# Fitting an antibody to two loops of a DUF1508 protein

The surface this antibody covers is built around two loops, both containing prolines and one carrying a pair of aspartates. Strands with hydrophobic side chains and arginines lie alongside, and a helix borders the site. The target is a DUF1508 domain-containing protein from Comamonadaceae, and the binder is an antibody Fv.

Target sequence: MTQPIELLVVEPAPGSFVWRLLLTDDQGGNARVLRMAPDPADSYEEALASGQAALHSEIRRHAAPAS

Starting heavy and light chains: VH: EVQLQESGPSLVKPSQTLSLTCSVTGDSSSNRRVNWIRKFPGNKLEYMGYINSLGDTYYNPSLESRISITRDTSKNQYYLQLNSVTTEDTATYFCARYDYDDDMEYWGQGTTLTVSS VL: QAVVTQESALTTSPGETVTLTCRSSTGAITDDHLVNWVQEKPDHLFTGLIGGISSRAPGVPARFSGSLIGDKAALTITGAQTEDEAIYFCALFVDGVHVFGGGTKLTVL

Here is the predicted structure of the unmutated complex.
């Protein structure tokens, strides 16, 4: 069973912010990166906003009918 | 749909300044970095740098003394200048942008520059 | 400064599985490298395929997948098609800049 998707923002280089969507197994084990930004944002706030849009999109994809 | 289009001269002499324009259309927002990339003969790509929505720039250190990236927000245009060109600057030049709204990386068609005497 | 290495050329056949690799001279590829894969078709037509190591861009066929395998990044085409004949570049984000590999020319015969 898939647990909630978590959003994290990291700064791999100064001034470059990257969102990551993390999936934690239902055992509470290590988080796995489900998706992440292909190009950095210029601020934490921009990365967070982009990550929230990506999170919403990912939730909609998992809510789509199985076909 | 977002479209990027590069334009500029096809031929420049050594020691001159190259000036290119990237025009962006079909866009409701310009809040993303616009990246400049070039492709050399022989299929090698080089990342040149970016300009962001605030006008801040980042340049590849290999080009930092010669490169300038600017923008005109009212025209949704982005400009690349490369000073003191040599034949080693012969390449096809691209602008590219990632748009998080549709999760797409858009590239222009490229514009080919030859540096020759 | 990082050097990103890819196979120069690979040949496959329609229906076969082929894996292209991407390696960094600085060590193992990690999540911080923001691995991107782009496809170039004739007349400088660049299309983003995979972003953030494994995420297919919208409209990219499901036969394309990205992953980390050992210290390298990989692009796998499961059931290659003739239209997949192209040059494939990986790009790694290192020290604030994207660094491209030399590209892999994939031939599908």
């Amino acid at each position: 069973m898939t647990q909630p998707i978590e959003l994290l923002v990291v700064e791999p280089a100064p001034g470059s912010f990257v969102w990551r969507l993390l999936l934690t197994d239902d055992q509470g084990g290590n988080a796995r990166v489900l998706r992440m930004a292909p190009d950095p944002a210029d601020s934490y706030e921009e990365a967070l906003a982009s990550g929230q849009a990506a999170l919403h999109s990912e939730i909609r994809r998992h809510a789509a009918p199985a076909s | 749909e977002v479209q990027l289009q590069e334009s500029g001269p096809s031929l420049v002499k050594p020691s001159q300044t190259l000036s290119l324009t990237c025009s962006v259309t079909g866009d409701s927002s310009s809040n993303r970095r616009v990246n400049w990339i070039r492709k050399f003969p022989g299929n090698k790509l080089e990342y040149m740098g970016y300009i962001n929505s605030l006008g801040d720039t980042y340049y590849n250190p290999s080009l930092e003394s010669r490169i300038s990236i600017t923008r005109d927000t009212s025209k949704n245009q982005y400009y690349l200048q490369l000073n003191s060109v040599t034949t080693e600057d012969t390449a096809t030049y691209f602008c590219a942008r990632y748009d998080y709204d549709d999760d797409m990386e858009y590239w222009g068609q490229g514009t080919t520059l030859t540096v020759s005497s | 400064q990082a050097v990103v290495t890819q196979e120069s050329a690979l040949t496959t056949s329609p229906g076969e599985t082929v894996t292209l690799t991407c390696r960094s001279s600085t060590g193992a590829i990690t999540d911080d490298h923001l691995v991107n894969w782009v496809q170039e078709k004739p007349d400088h037509l660049f299309t983003g395929l995979i972003g953030g190591i494994s995420s297919r861009a919208p409209g990219v066929p499901a036969r394309f997948s990205g992953s980390l395998i050992g210290d390298k990044a990989a692009l796998t085409i499961t059931g290659a098609q003739t239209e997949d004949e192209a040059i494939y570049f990986c790009a790694l984000f290192v020290d604030g800049v994207h660094v491209f590999g030399g590209g892999t020319k994939l031939t599908v015969l």

All structures and binding changes here are computational predictions, not experimental observations. Each mutant is made from the current lead and compared with it. Binder residues are marked heavy or light, and numbering runs sequentially along each chain rather than following an antibody scheme.

## Around the target's Pro38 to Asp42 loop

What's the verdict on heavy Tyr98→Asn with light His98→Ser? Unfavorable: predicted binding is far weaker. In the starting design, heavy Tyr98 rests against target Pro38 and Asp39, while light His98 hydrogen-bonds to that same aspartate. The mutant has no reliable modelled pose. Shortening both side chains may leave the loop unsupported, though their effects can't be separated.

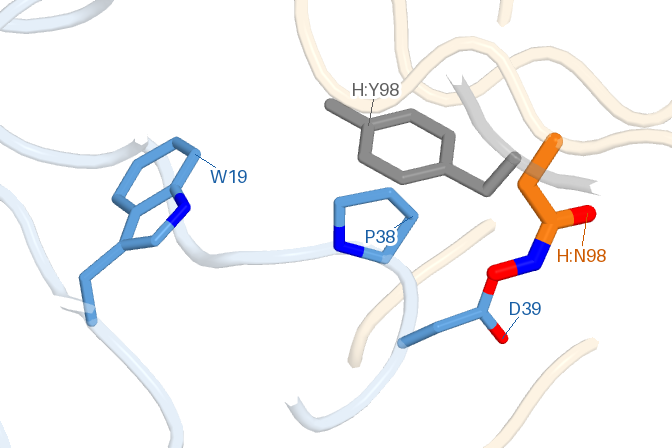
Heavy Tyr98→Asn, with the old side chain gray, the new one orange, and target Trp19, Pro38 and Asp39 blue. Here and below, any dashes link polar atoms that lie close in one sampled model; a bond that most other predictions lack is treated as absent in the text.

Will the target be held less tightly after heavy Asp103→Ser? No, about equally tightly in the prediction, and the lead stays. A salt bridge to target Arg35 dwindles to a glancing contact, suggesting that this charge pair contributes little.

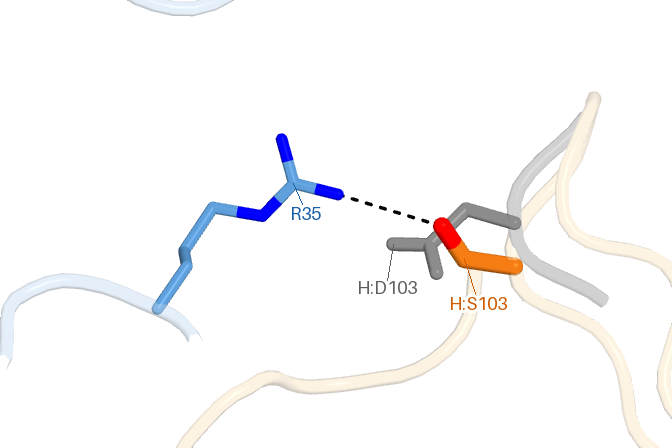
Heavy Asp103→Ser beside target Arg35.

Is heavy Arg33→Tyr with light Asp32→Tyr likely to strengthen binding? No, it is predicted to weaken it greatly. Heavy Arg33 hydrogen-bonds to target Ser16 and the backbone of both loops, and forms a salt bridge with target Asp42. Light Asp32 pairs with target Arg20. Neutral tyrosines can reproduce neither salt bridge, but the mutant can't be placed with confidence, so the cause is uncertain.

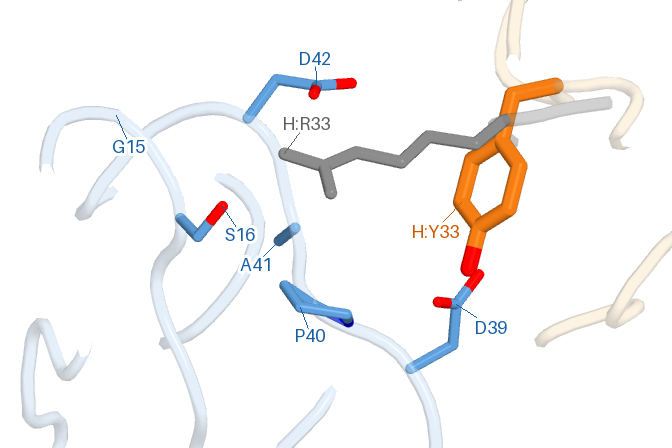
Heavy Arg33→Tyr, laid onto the earlier pose, near target Gly15, Ser16, Ala41 and Asp42.

Heavy Ser53→Tyr with light Asn36→Pro would impair recognition: true? True, predicted recognition suffers. Light Asn36 hydrogen-bonds to the backbone of target Pro38, a bond proline cannot donate, and the new heavy tyrosine only brushes target Asp42 and Glu46. Despite gains elsewhere, some light-chain packing against target Met36 and Pro12 also disappears, which may add to the cost.

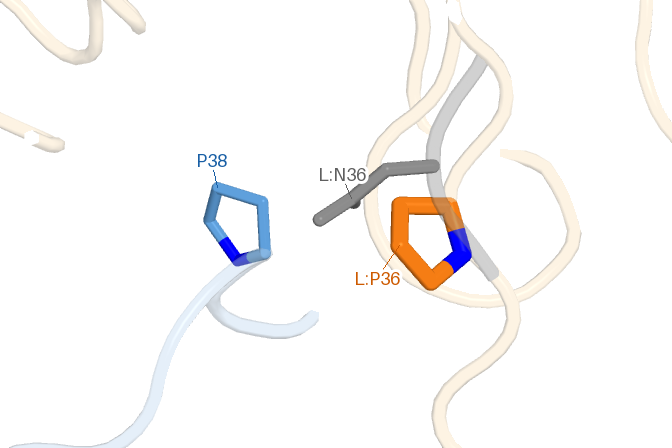
Light Asn36→Pro next to target Pro38.

How does binding fare with heavy Glu105→Gln and light His98→Arg? Favorably: it is predicted to be stronger, and both mutations enter the lead. Where histidine hydrogen-bonded to target Asp39, arginine makes a salt bridge and also reaches the backbone of target Pro38, although a few other contacts lapse. Heavy position 105 makes no lasting contact in either form, so arginine is the likelier contributor, but the pair doesn't prove it.

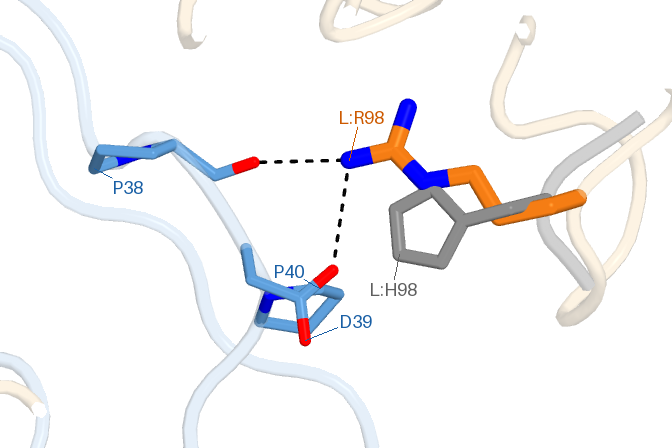
Light His98→Arg with target Pro38, Asp39 and Pro40.

## The strands and the helix edge

Will light Leu34→Met with light Gly52→Met loosen the hold? Yes, modelled binding is far weaker. Light position 34 keeps target Val18 and Pro40 but trades Met36 for Asp39. Light Met52 presses against target Met36, Ala37 and Pro38, which glycine only skimmed. The branched leucine may fit better, or the loop may need the room glycine leaves.

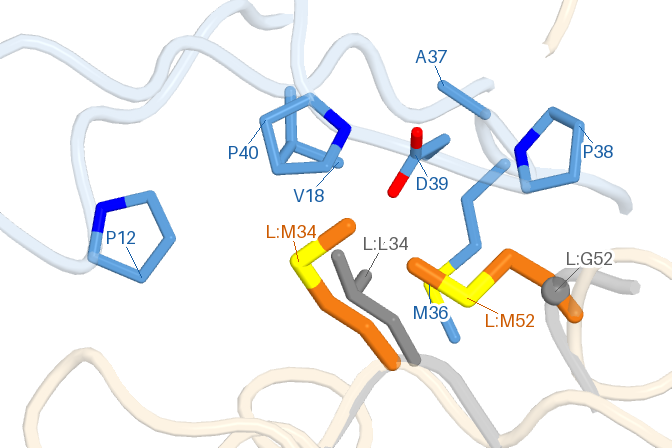
Light Leu34→Met and Gly52→Met around target Val18 and Met36 through Pro40.

Should heavy Ser53→Lys strengthen binding? No, the prediction is neutral, and serine stays. Hydrogen bonds to target Asp42 give way to a salt bridge with Glu46 on the target's helix, apparently an even exchange.

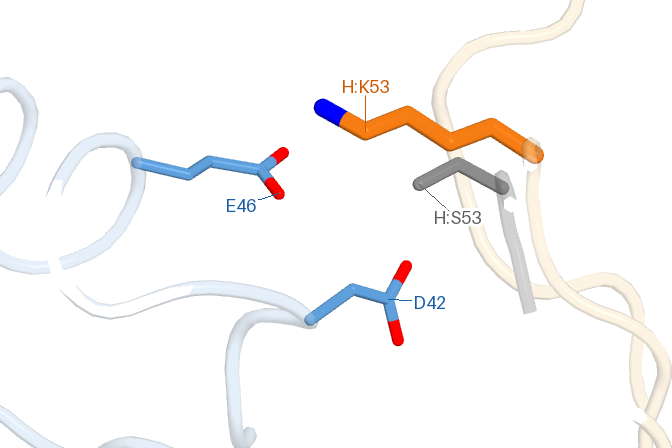
Heavy Ser53→Lys near target Asp42 and Glu46.

Is it true that light Asp32→Leu would impair recognition? No, recognition is predicted to improve, and this mutant becomes the current lead. The aspartate's salt bridge to target Arg20 goes, but neighboring light Asp31 takes it over. Leucine sits loosely by target Val10, Val18, Arg20 and Met36. One plausible reading is that a single acid satisfies the arginine, and a second is unwelcome beside these mostly hydrophobic residues.

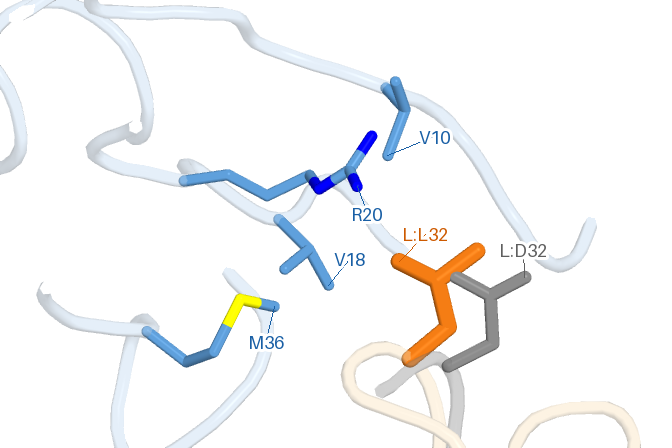
Light Asp32→Leu facing target Val10, Val18, Arg20 and Met36.

What's the verdict on heavy Tyr100→Asn with light Leu34→Lys? Much weaker binding is predicted. Heavy Tyr100 lies against target Glu46 and Ser50, and light Leu34 against target Val18, Met36, Asp39 and Pro40. No dependable pose emerges for the mutant. Burying a charge in that largely nonpolar patch could be costly, as could removing the ring from the helix surface.

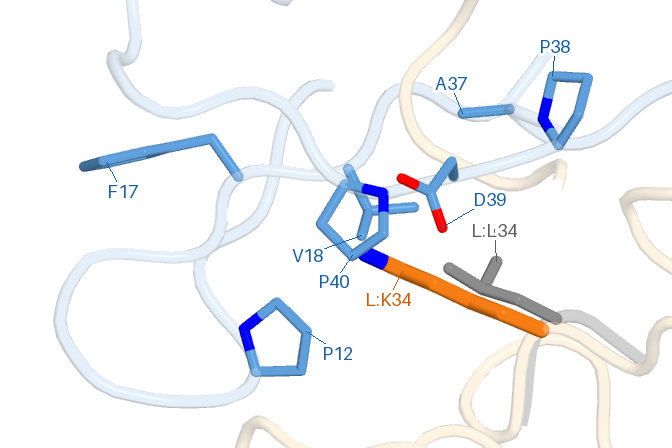
Light Leu34→Lys, overlaid on the earlier pose, among target Pro12, Val18, Asp39 and Pro40.

## The light chain's second and third binding loops

Will the target be bound less tightly after light Ser55→Tyr? No, computed binding is about the same, so the mutation is left behind. The ring settles against target Arg35, which serine hardly reached, but extra contact here brings no evident benefit.

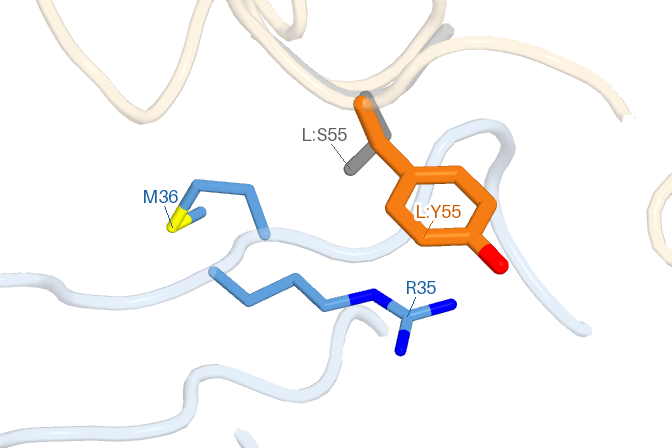
Light Ser55→Tyr alongside target Arg35 and Met36.

Is light Asp95→Gly likely to tighten binding? No, it is predicted to be neutral, and the lead is unchanged. Both residues merely graze target Ala13, so there seems to be little interaction to lose.

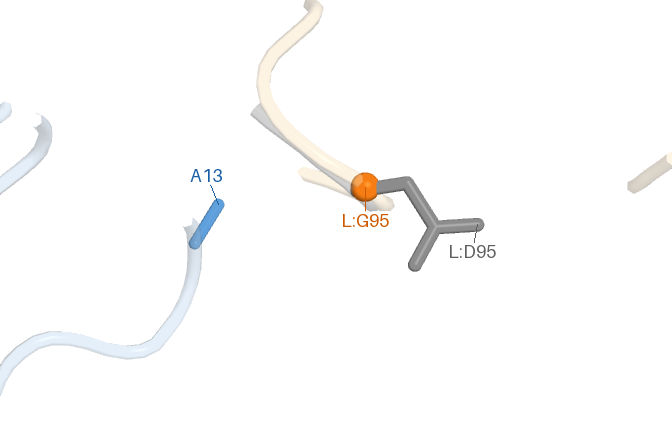
Light Asp95→Gly beside target Ala13.

Heavy Asp103→Trp with light Phe93→Tyr would hurt recognition: true? True, and the predicted loss is large. Heavy Asp103 has no steady contact in the current lead, whereas tryptophan reaches target Trp19, Pro38 and Ala54. Light Tyr93 gains a hydrogen bond to target Ser16 but loses phenylalanine's packing on target Pro12 and Ala13. Heavy Ser53 also loses its bonds to target Asp42, so the new contacts may displace more useful ones.

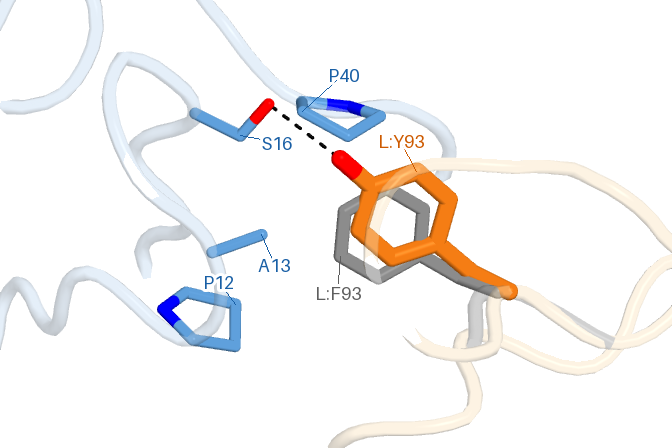
Light Phe93→Tyr with target Pro12, Ala13, Ser16 and Pro40.

How does light Gly52→Ile with light Phe93→Val come out? Unfavorably, with weaker predicted binding. Isoleucine contacts target Val18 and Met36 through Pro40, adding a backbone hydrogen bond to target Pro38. Valine, however, only just reaches target Ala13, where phenylalanine spanned both loops. Either the lost ring or the added bulk could be responsible.

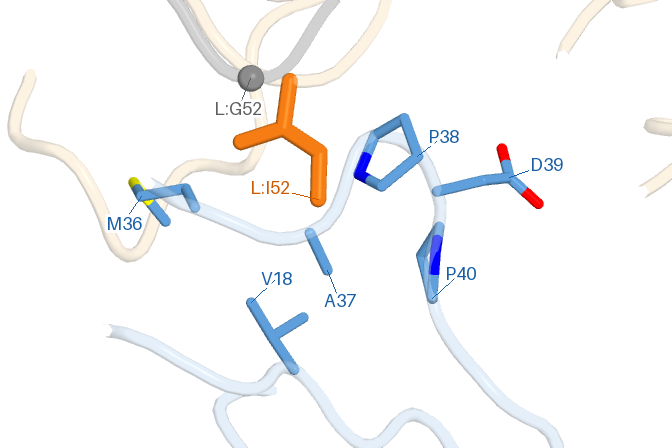
Light Gly52→Ile by target Val18 and Met36 through Pro40.

## The heavy chain near target Pro14 to Ser16

Will heavy Ser29→Val with heavy Tyr50→Leu weaken the grip? No, it is predicted to tighten, and both mutations are carried forward. Neither new residue keeps a steady target contact, and the old tyrosine only brushed target Ser16. Elsewhere, heavy Arg33 gains packing and a backbone hydrogen bond at target Pro40, and heavy Tyr100 bonds to the backbone of target Asp39. The benefit may be indirect, and can't be assigned to either mutation alone.

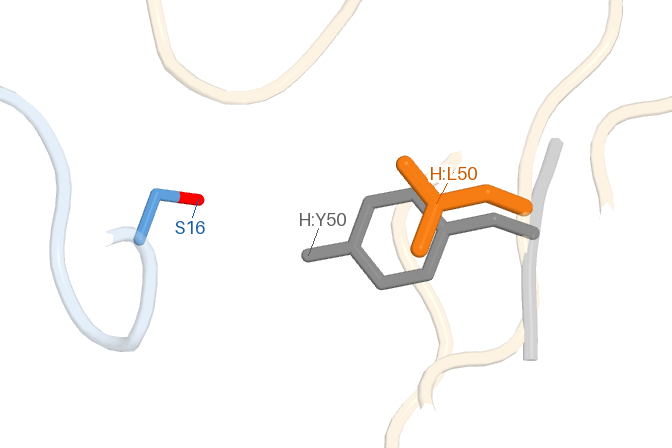
Heavy Tyr50→Leu near target Ser16.

Is heavy Tyr58→Phe likely to improve binding? No, little change is predicted, and tyrosine stays. Removing the hydroxyl removes a hydrogen bond to the backbone of target Pro14. That bond seems dispensable, perhaps because water can replace it.

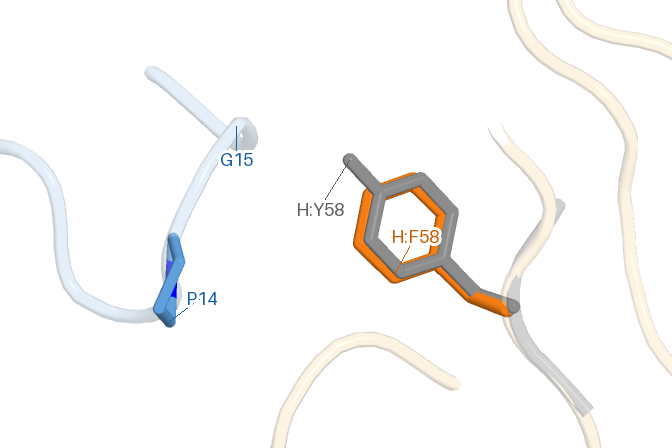
Heavy Tyr58→Phe next to target Pro14 and Gly15.

## From target Arg20 across to Asp39

Is it true that light Asp31→Glu with light Arg98→Tyr would impair recognition? No, predicted recognition holds steady, and neither mutation is adopted. Glutamate preserves the salt bridge to target Arg20 and the packing on target Val33 and Met36. Tyrosine replaces the salt bridge to target Asp39 with a hydrogen bond, while light Asn36 picks up the bond to the target's Pro38 backbone. A positive charge therefore seems optional in this setting.

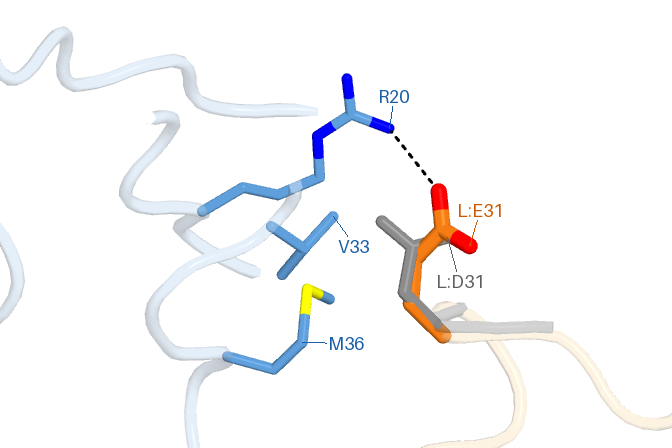
Light Asp31→Glu with target Arg20, Val33 and Met36.

What's the verdict on heavy Tyr98→Asn with light Gly52→Leu? Unfavorable: computed binding is far weaker. Asparagine hydrogen-bonds to target Asp39 but gives up the ring's packing on that residue and Pro38. Leucine contacts target Val18, Met36 and Pro38 through Pro40. The pose shifts and heavy Arg33 loses its hold on target Pro40, suggesting that the pair disturbs how the loop is seated.

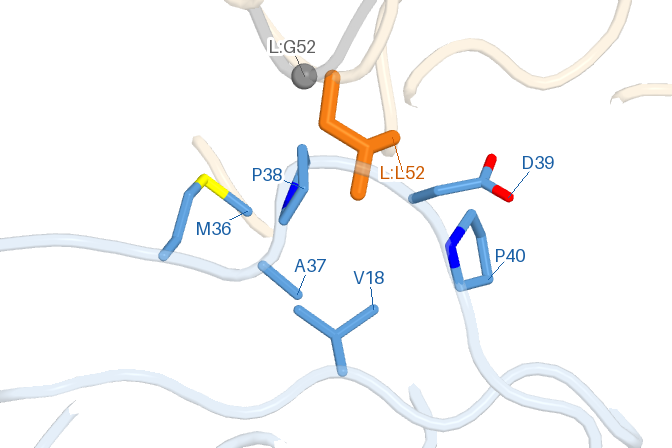
Light Gly52→Leu, with the old binder laid onto the new pose, near target Val18 and Met36 through Pro40.

## The whole interface

The best design combines heavy Ser29→Val, Tyr50→Leu and Glu105→Gln with light Asp32→Leu and His98→Arg. It is predicted to bind far better than the starting design, and its modelled interface is moderately confident.

Final sequences: VH: EVQLQESGPSLVKPSQTLSLTCSVTGDSVSNRRVNWIRKFPGNKLEYMGLINSLGDTYYNPSLESRISITRDTSKNQYYLQLNSVTTEDTATYFCARYDYDDDMQYWGQGTTLTVSS VL: QAVVTQESALTTSPGETVTLTCRSSTGAITDLHLVNWVQEKPDHLFTGLIGGISSRAPGVPARFSGSLIGDKAALTITGAQTEDEAIYFCALFVDGVRVFGGGTKLTVL

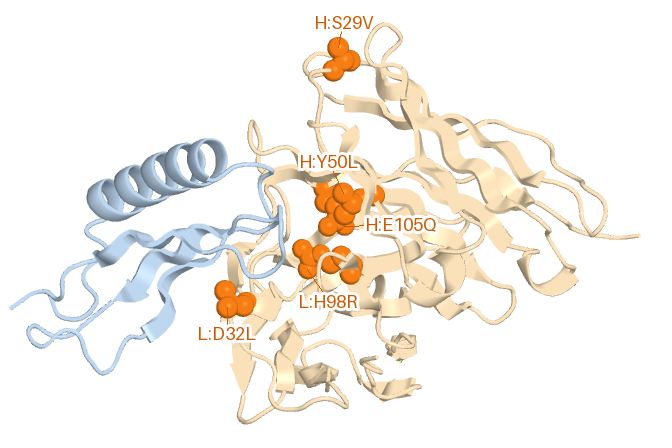
The final complex, with the target pale blue, the binder pale orange, and side chains that differ from the start as orange spheres.

The predictions favor polar partners for the target's acidic loop. Heavy Arg33 pairs with target Asp42 and links both loops, helped by heavy Ser53 at the same aspartate. At light position 98, they favor a long hydrogen-bond donor for target Asp39: arginine, or tyrosine in the one pairing tried.

Around these, they favor keeping aromatic and hydrophobic packing: heavy Tyr98 on target Pro38, heavy Tyr100 against the helix, light Phe93 across both loops, and light Leu34 on target Val18, Met36 and Pro40. Near target Arg20, the preferred arrangement is an acid at light position 31 with leucine beside it.

The models argue against enlarging light Gly52, putting proline at light position 36, or replacing heavy Arg33 and those packing residues, though all of that evidence comes from paired mutations. Single changes at heavy positions 53, 58 and 103 and light positions 55 and 95 make little predicted difference. On this surface, the predictions favor preserving the fit around the target's Pro38 to Asp42 loop over simply adding contact.